Biochemist: This site on the SecDF P1 head subdomain domain-containing protein from Rhodothermales mixes greasy strands with proline-rich loops and a few acidic side chains. A binder has to cover nonpolar surface without stranding the polar groups among it.

The target is: MPDPAPPPSPDVAPPTDVVLAGEGLVVTVGTESLRLGADAVRAVERIEDAYMGPTLAVVLTDAAAERFAEMTGANVGKQVVVTLDGGVLIALTVQGRITDGQLPVPVGPGGPEDLERRVREAVVAR

The starting design, a 78-residue minibinder, is: EIEAKILDGGKKFYLRFQGKEYYEPMKFSPRFNNISSKNFYADDYEFAIFYELKSDYIDIFYRELDKKKWKYIQIPAQ

Structure prediction before any mutation:
């Protein structure tokens, strides 16, 4: 039986396996995921973030925005992880329910332009 | 087996992995309240590092090249 004395401060937890969705552009929050394809994305808008560089603001359909708001509202304190074909693009801590129907997807800095093209192709895929 | 630190007020990331040391620039985005590096490679691994400014932890995703499964760990930012 462990001694009931005060526990030591938590150390670094061991790494965990994370299964991030494979094909396409996907947002994962906790154990829930949403593919950001043609049925979920109404528009993209390219912005130049002073610190992150080129970024696509992915504007969700009303249905996808509602689903994303539910996913984030249920998972405050966990990570919003955006992947493209299983590769992590951005991870953000959920601060609260996200209701504005938009997701930032960094597509730079200035490596091969194929990242932005790949993201744009993914958001129109069925 | 992973030692990591945020240096230079959030502008640089230190990693010790498998006995080797790496230093990588980090960029802060006030729109996302996040500091991240470009994905980088350390030996046969791909790393994606994210740090929310002033948070207690660094979020580290890493995987072997050509593998689909990621590992995730939080390291105290100190």
């Amino acid at each position: 039986m462990p001694d009931p004395a005060p526990p030591p401060s938590p150390d670094v937890a061991p790494p965990t396996d994370v299964v991030l969705a494979g094909e396409g552009l996907v947002v994962t929050v906790g154990t829930e995921s949403l593919r950001l394809g043609a049925d979920a994305v109404r528009a993209v808008e390219r912005i130049e973030d002073a610190y992150m560089g080129p970024t696509l603001a992915v504007v969700l359909t009303d249905a996808a925005a509602e689903r994303f708001a539910e996913m984030t509202g249920a998972n405050v304190g966990k990570q919003v992880v955006v992947t493209l074909d299983g590769g992590v693009l951005i991870a953000l801590t959920v601060q609260g329910r996200i209701t504005d129907g938009q997701l930032p997807v960094p597509v730079g800095p200035g490596g091969p332009e194929d990242l932005e093209r790949r993201v744009r192709e993914a958001v129109v895929a069925r | 087996e992973i030692e990591a630190k945020i240096l230079d007020g959030g502008k640089k990331f230190y990693l010790r992995f498998q006995g080797k040391e790496y230093y990588e620039p980090m960029k802060f985005s006030p729109r996302f309240n996040n500091i991240s590096s470009k994905n980088f490679y350390a030996d046969d691994y791909e790393f994606a590092i994210f740090y929310e400014l002033k948070s207690d932890y660094i979020d580290i995703f890493y995987r072997e090249l050509d593998k689909k499964k990621w590992k995730y760990i939080q390291i105290p930012a100190q």

Structural biologist: Nothing here is measured in the lab; the structures and the effect of each mutation are computed predictions.

Biochemist: Is F32D/Y72N something I'd regret ordering, binding-wise?

Structural biologist: Probably; predicted binding gets worse. Binder F32 lies against target T55 and P104, while binder Y72 covers target V18 and pairs its backbone with T16. Small polar replacements would give up nonpolar cover in both places, but the variant has no reliable pose, and I can't divide the blame.

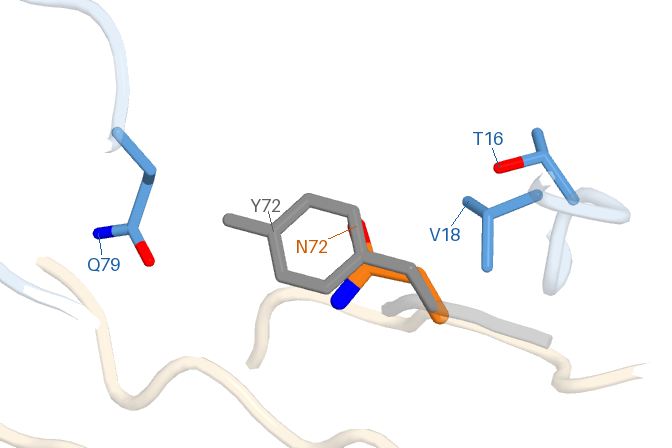
Y72N near target T16, V18 and Q79, with the old side chain gray, the new one orange and target residues blue. These views use one predicted model apiece and draw its polar contacts as dashes; a bond that most other predictions lack is treated as absent in the text.

Biochemist: Does Y62D push the affinity up or down?

Structural biologist: Down, in the prediction. Binder Y62 rests on target P15, and aromatic rings make good partners for proline. Aspartate presumably can't replace that face, though the variant's placement is too uncertain to tell. The starting design remains the running best.

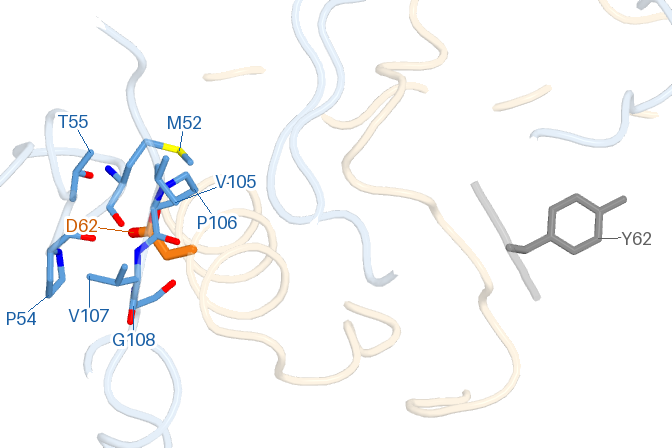
Y62D laid onto the earlier design's pose, with target M52, P54, T55 and V105 to G108.

Biochemist: Is N39I an improvement or a regression over the running best?

Structural biologist: A large predicted improvement. Binder N39 only grazes target V88, whereas isoleucine settles against target L89. A branched hydrocarbon suits both the binder's strand and that greasy neighbor, which probably explains the gain. Binder N33 and E52 also pick up hydrogen bonds to the backbone of target T93. N39I is carried forward.

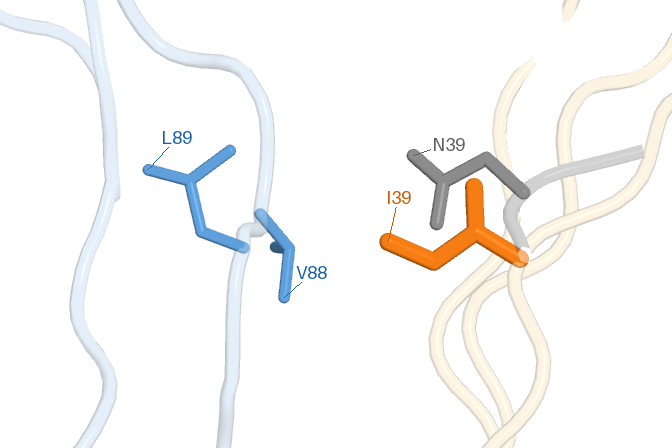
N39I beside target V88 and L89.

Biochemist: Should I expect K27R/F28W to leave binding intact, or change it?

Structural biologist: Expect it to stay about the same. Binder K27 and F28 make only glancing contacts. Arginine reaches target P109 and hydrogen-bonds to its backbone, tryptophan leans on target Y51, and binder R31 gains a salt bridge to target D49. The added contacts bring no evident benefit, so neither mutation is kept.

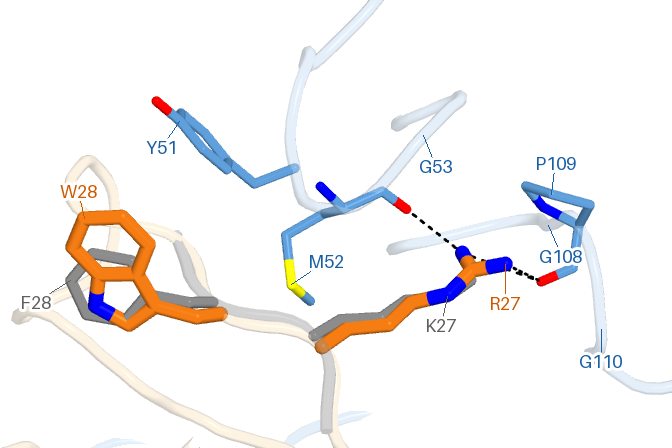
K27R/F28W with target Y51, M52 and P109.

Biochemist: Does R31Y/R63K make a better or a worse binder?

Structural biologist: A much worse one, by prediction, with no dependable pose. Binder R31 skims target I47 and D49, and binder R63 hydrogen-bonds to the backbone of target G86. Tyrosine removes a positive charge near an acid, and lysine lacks arginine's reach and forked hydrogen-bonding head. Either could matter.

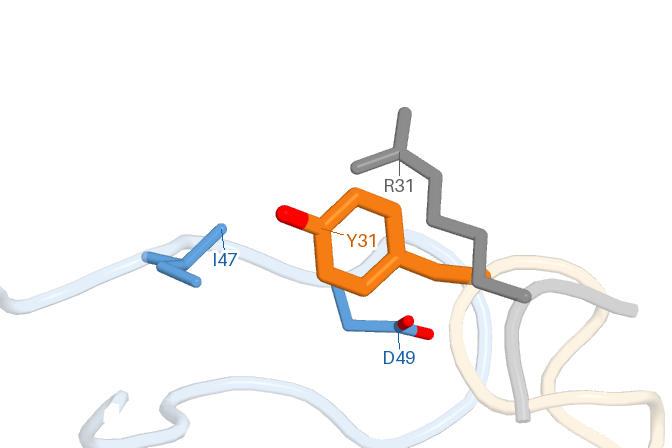
R31Y near target I47 and D49.

Biochemist: Would I regret ordering F61L/K71H?

Structural biologist: Probably; computed binding falls sharply. Binder F61 fills a patch made of target L20, V81, V88 and A91, and binder K71 lies along target P15 while pairing with D17. The variant can't be placed reliably, but leucine would likely underfill the patch, and a mostly neutral histidine would weaken the salt bridge.

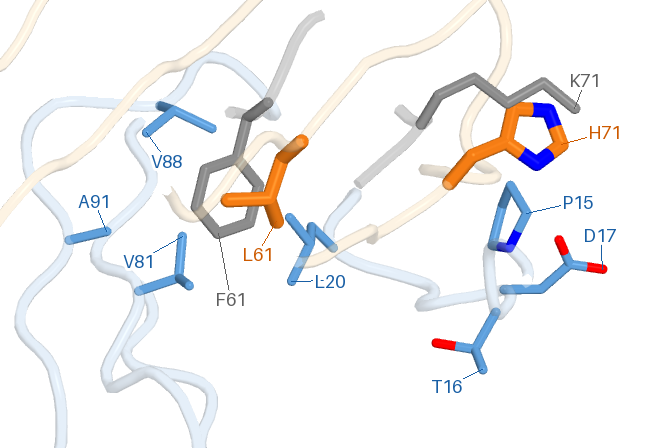
F61L/K71H among target P15, D17, L20, V81, V88 and A91.

Biochemist: Which way does R63M/K69H move the affinity?

Structural biologist: Far down, according to the prediction, and no convincing complex emerges. Methionine can't make binder R63's hydrogen bond to target G86, and histidine replaces binder K69, a cation lying against target D17. Both losses are plausible causes.

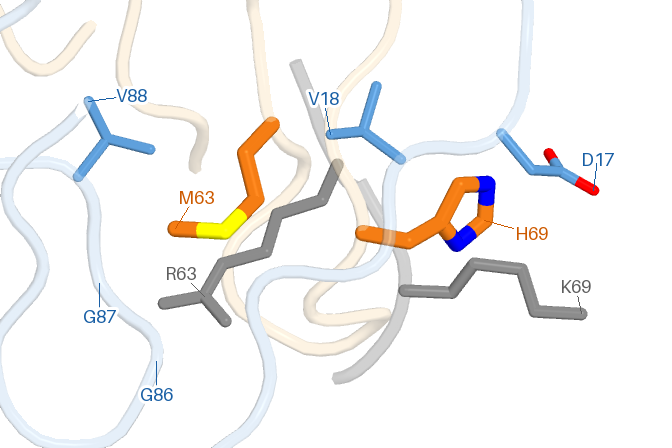
R63M/K69H laid onto the earlier design's pose, near target D17, G86 and V88.

Biochemist: Is R31I/F50N an improvement or a regression?

Structural biologist: A predicted regression. Binder F50 spans target V88, L89, I90 and A91; asparagine keeps only A91, though it hydrogen-bonds to that backbone. Isoleucine at binder 31 turns R31's light touch into closer contact with target D49, but offers no countercharge. Binder F32 also comes away from target M52. I suspect the lost ring, without being able to isolate it.

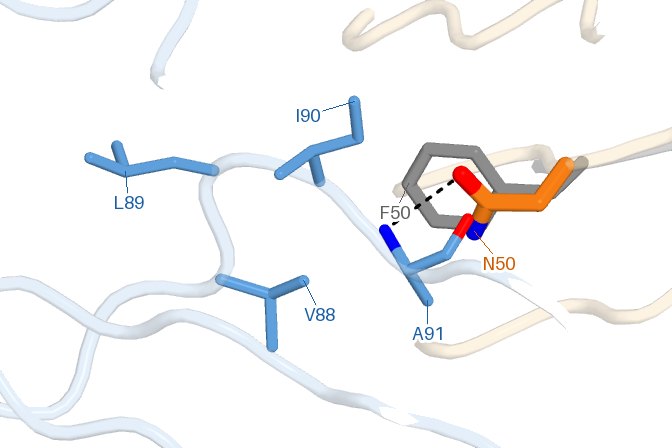
F50N over target V88, L89, I90 and A91.

Biochemist: Should E52V/Q74N leave binding intact?

Structural biologist: No, it is expected to change much for the worse. Binder E52 hydrogen-bonds to both the side chain and backbone of target T93. Valine can do neither and just brushes target L92. Binder 74 hardly meets target V12 as either glutamine or asparagine, so E52V is the likelier cause, even though binder D59 gains a bond to T93.

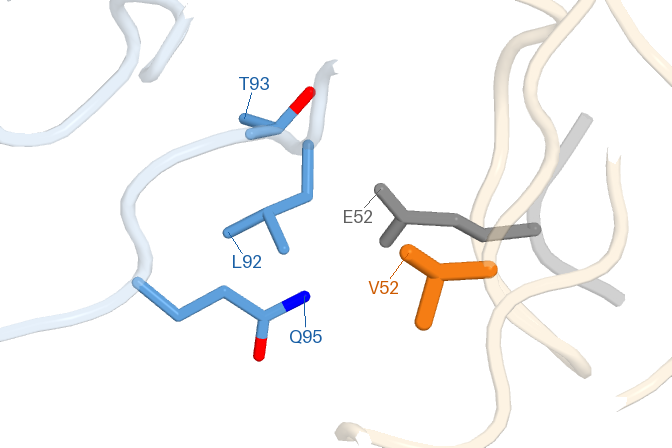
E52V near target L92, T93 and Q95.

Biochemist: Is the binder better or worse with P76V?

Structural biologist: Much worse, as modelled. Binder P76 sits against target V12, and valine nearly loses that contact. This seems a small change for so large an effect; proline's restraint on the backbone may also help position the end of the binder's strand.

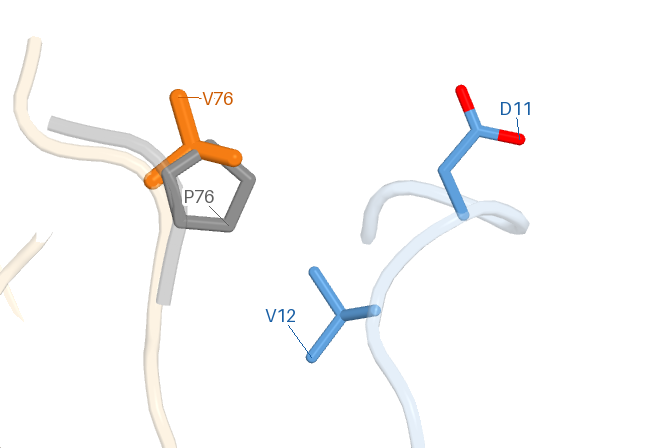
P76V beside target D11 and V12.

Biochemist: Is I39V an order I'd regret?

Structural biologist: Probably; predicted binding is far weaker. With one carbon fewer, binder 39 loses target L89 and merely grazes V88, as asparagine does. Binder E52 and N33 also lose their hydrogen bonds to target T93, and new contacts with target A5 and P6 don't compensate. Being nonpolar is apparently insufficient here without the reach.

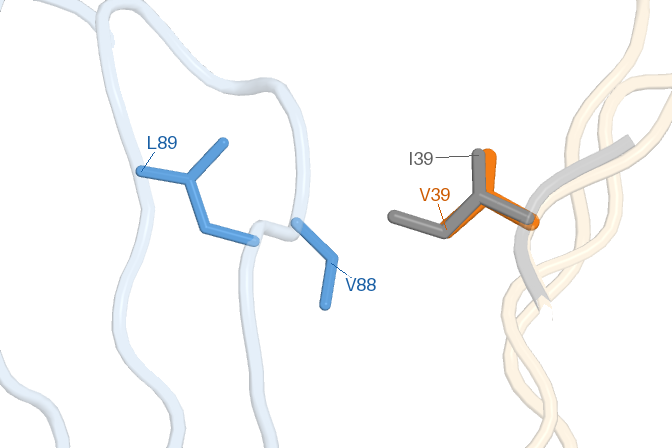
I39V beside target V88 and L89.

Biochemist: Does E52Y send the affinity up or down?

Structural biologist: Steeply down, in the computed result. Tyrosine lies against target L92 and T93 and keeps a hydrogen bond to the T93 backbone. However, glutamate's bond to the threonine side chain goes, as does binder N33's bond to the backbone. Together with the valine variant, this suggests that engaging the hydroxyl from binder 52 matters more than adding nonpolar surface.

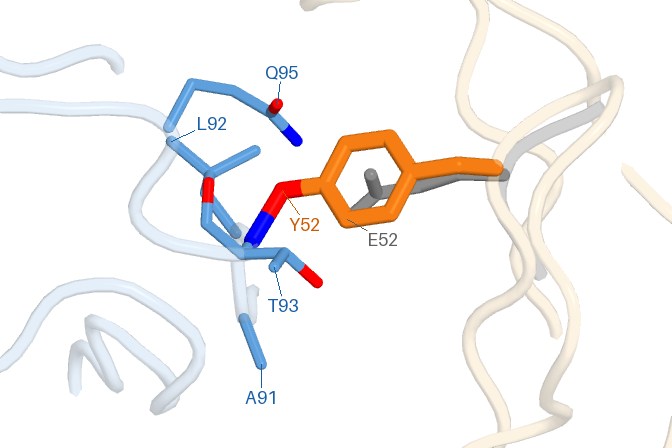
E52Y with target A91, L92, T93 and Q95.

Biochemist: Improvement or regression for F28G/I73V?

Structural biologist: A large predicted regression, without a trustworthy pose. Binder I73 contacts target V12 and P15, which valine may be too short to cover. Binder F28 only skims target Y51, but glycine could loosen its strand. The two effects can't be separated.

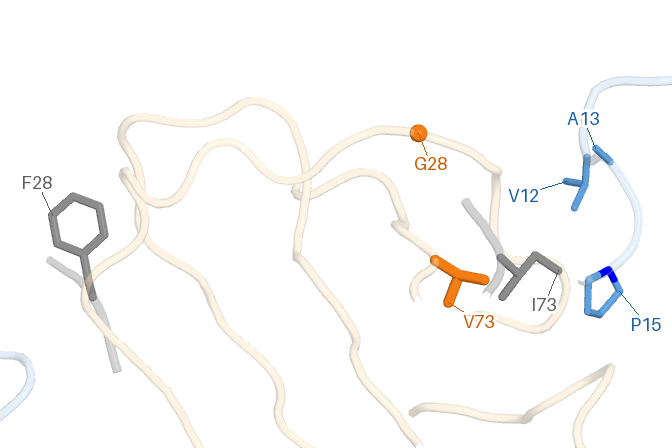
F28G/I73V laid onto the earlier design's pose, showing I73V near target V12, A13 and P15.

Biochemist: Does S29P/R63H preserve binding, or change it?

Structural biologist: It changes it greatly for the worse, by prediction, and leaves the pose unresolved. Binder S29 rests against target M52, and proline would remove a backbone NH from its strand. Histidine is probably too short for binder R63's bond to target G86. Every design replacing R63 so far fares badly, but each carries a second mutation.

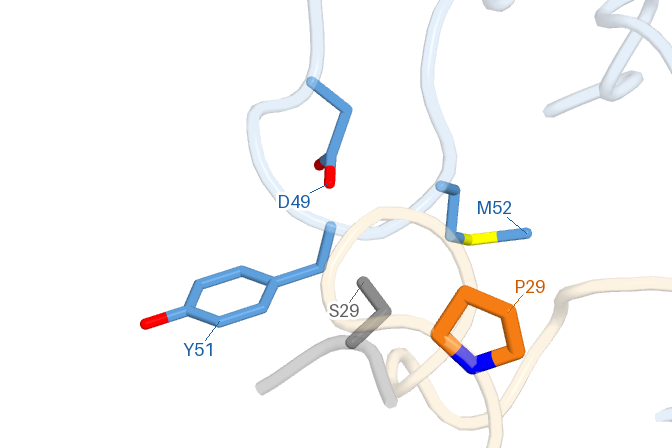
S29P laid onto the earlier design's pose, near target D49, Y51 and M52.

Biochemist: Does P30Y/I35L give a better or a worse binder?

Structural biologist: A better one, the prediction says. Tyrosine at binder 30 keeps proline's contact with target Y51 and offers it an aromatic face. Binder I35 contacts target L92, while leucine covers I90 as well. Either could supply the gain. Binder N33's bond to target T93 disappears, so it seems dispensable. Both mutations join N39I in the running best.

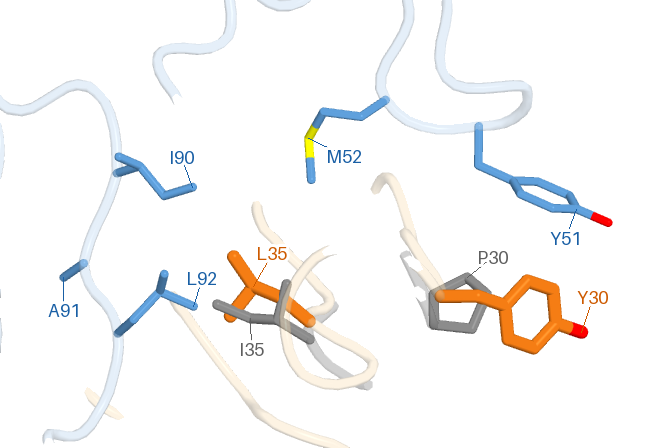
P30Y/I35L with target Y51, M52, I90 and L92.

Biochemist: Would ordering W70Q be a cause for regret?

Structural biologist: Probably; modelled binding drops a long way, and no reliable pose remains. Binder W70 pairs its backbone with target V18, covers L20, G87 and V88, and hydrogen-bonds to the G86 backbone. Glutamine can donate a hydrogen bond too, but lacks the broad ring system that likely holds this region together.

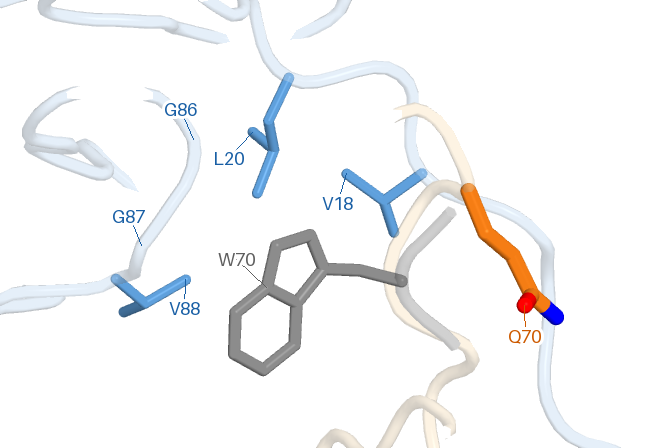
W70Q laid onto the earlier design's pose, with target V18, L20, G86, G87 and V88.

Biochemist: And F28Y/W70Q, affinity up or down?

Structural biologist: Predicted to be far down, with the binder shifting position. Of tryptophan's partners, glutamine keeps only target V88. Binder 28 still just brushes target Y51, while binder R31, F32 and R63 lose target I47, T55 and G86, respectively. W70Q alone is enough for a large drop, and F28Y doesn't rescue it.

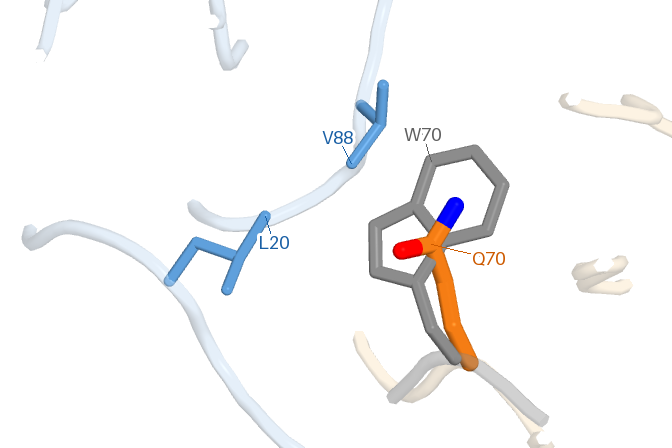
W70Q near target L20 and V88, with the old binder laid onto the new pose.

Biochemist: Is K27R/W70Q an improvement or a regression over the running best?

Structural biologist: A large regression in predicted binding, with no credible placement. Binder K27 now lies against target M52 and hydrogen-bonds to the P109 backbone. Arginine might do likewise, but the missing tryptophan probably dominates, so this says little about K27R.

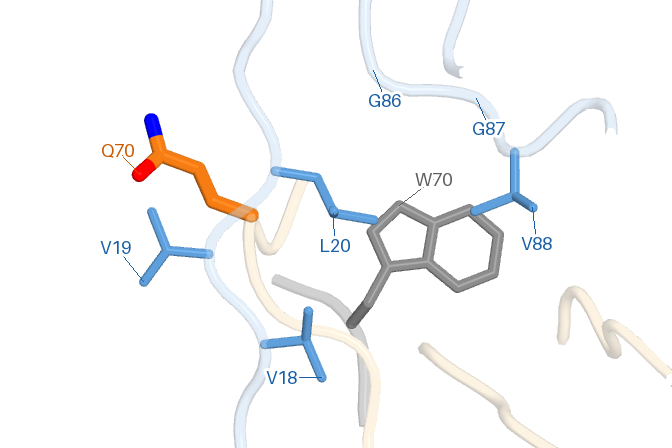
W70Q laid onto the earlier design's pose, among target V18, L20, G86 and V88.

Biochemist: Should I expect K27R/D59N to leave binding intact, or change it?

Structural biologist: Change it, for the better, as predicted. Arginine keeps lysine's contacts and adds a hydrogen bond to the backbone of target M52, so it bridges that residue and P109. Binder D59 hardly reaches target Q79 or T93, whereas neutral asparagine settles against Q79. Neither mutation appears alone, and K27R with F28W makes no clear difference, so the credit belongs to the pair. Both are kept.

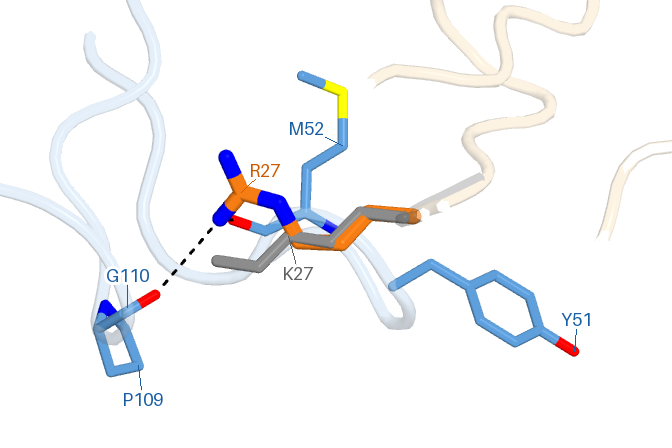
K27R with target Y51, M52, P109 and G110.

Biochemist: Which design is best overall?

Structural biologist: That one, K27R/P30Y/I35L/N39I/D59N. It is predicted to bind far better than the starting design, with a confidently modelled interface.

Its sequence is: EIEAKILDGGKKFYLRFQGKEYYEPMRFSYRFNNLSSKIFYADDYEFAIFYELKSDYINIFYRELDKKKWKYIQIPAQ

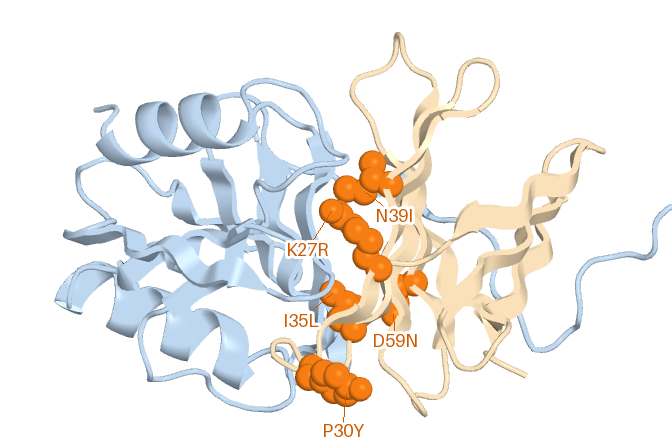
The final complex, with the target pale blue, the binder pale orange and side chains that differ from the start as orange spheres.

Biochemist: What does this target want from a binder?

Structural biologist: The predictions favor broad nonpolar cover from target V88 to L92. That means isoleucine at binder 39 to reach target L89, with F50, F61 and L35 covering the surrounding surface. They also favor a binder strand paired with target T16 and V18, carrying tryptophan at 70 and flanked by Y62 against target P15 and P76 against V12. Binder K71, Y72 and I73 belong to that strand too.

Among polar contacts, they favor glutamate at binder 52 for target T93, arginine at 27 for the backbone of target M52 and P109, arginine at 63 for target G86, and asparagine at 59 beside target Q79. Binder Y30 and F32 give aromatic cover around target Y51 and P104. The evidence is firmest at binder 39, 52, 62, 70 and 76, where mutations appear singly; the rest comes from pairs.

The predictions argue against shortening the side chain at binder 39, trading interface aromatics for small polar residues, replacing P76 with valine, or putting valine or tyrosine at 52. New contacts alone don't guarantee a predicted gain, especially when they cost a well-matched hydrogen bond.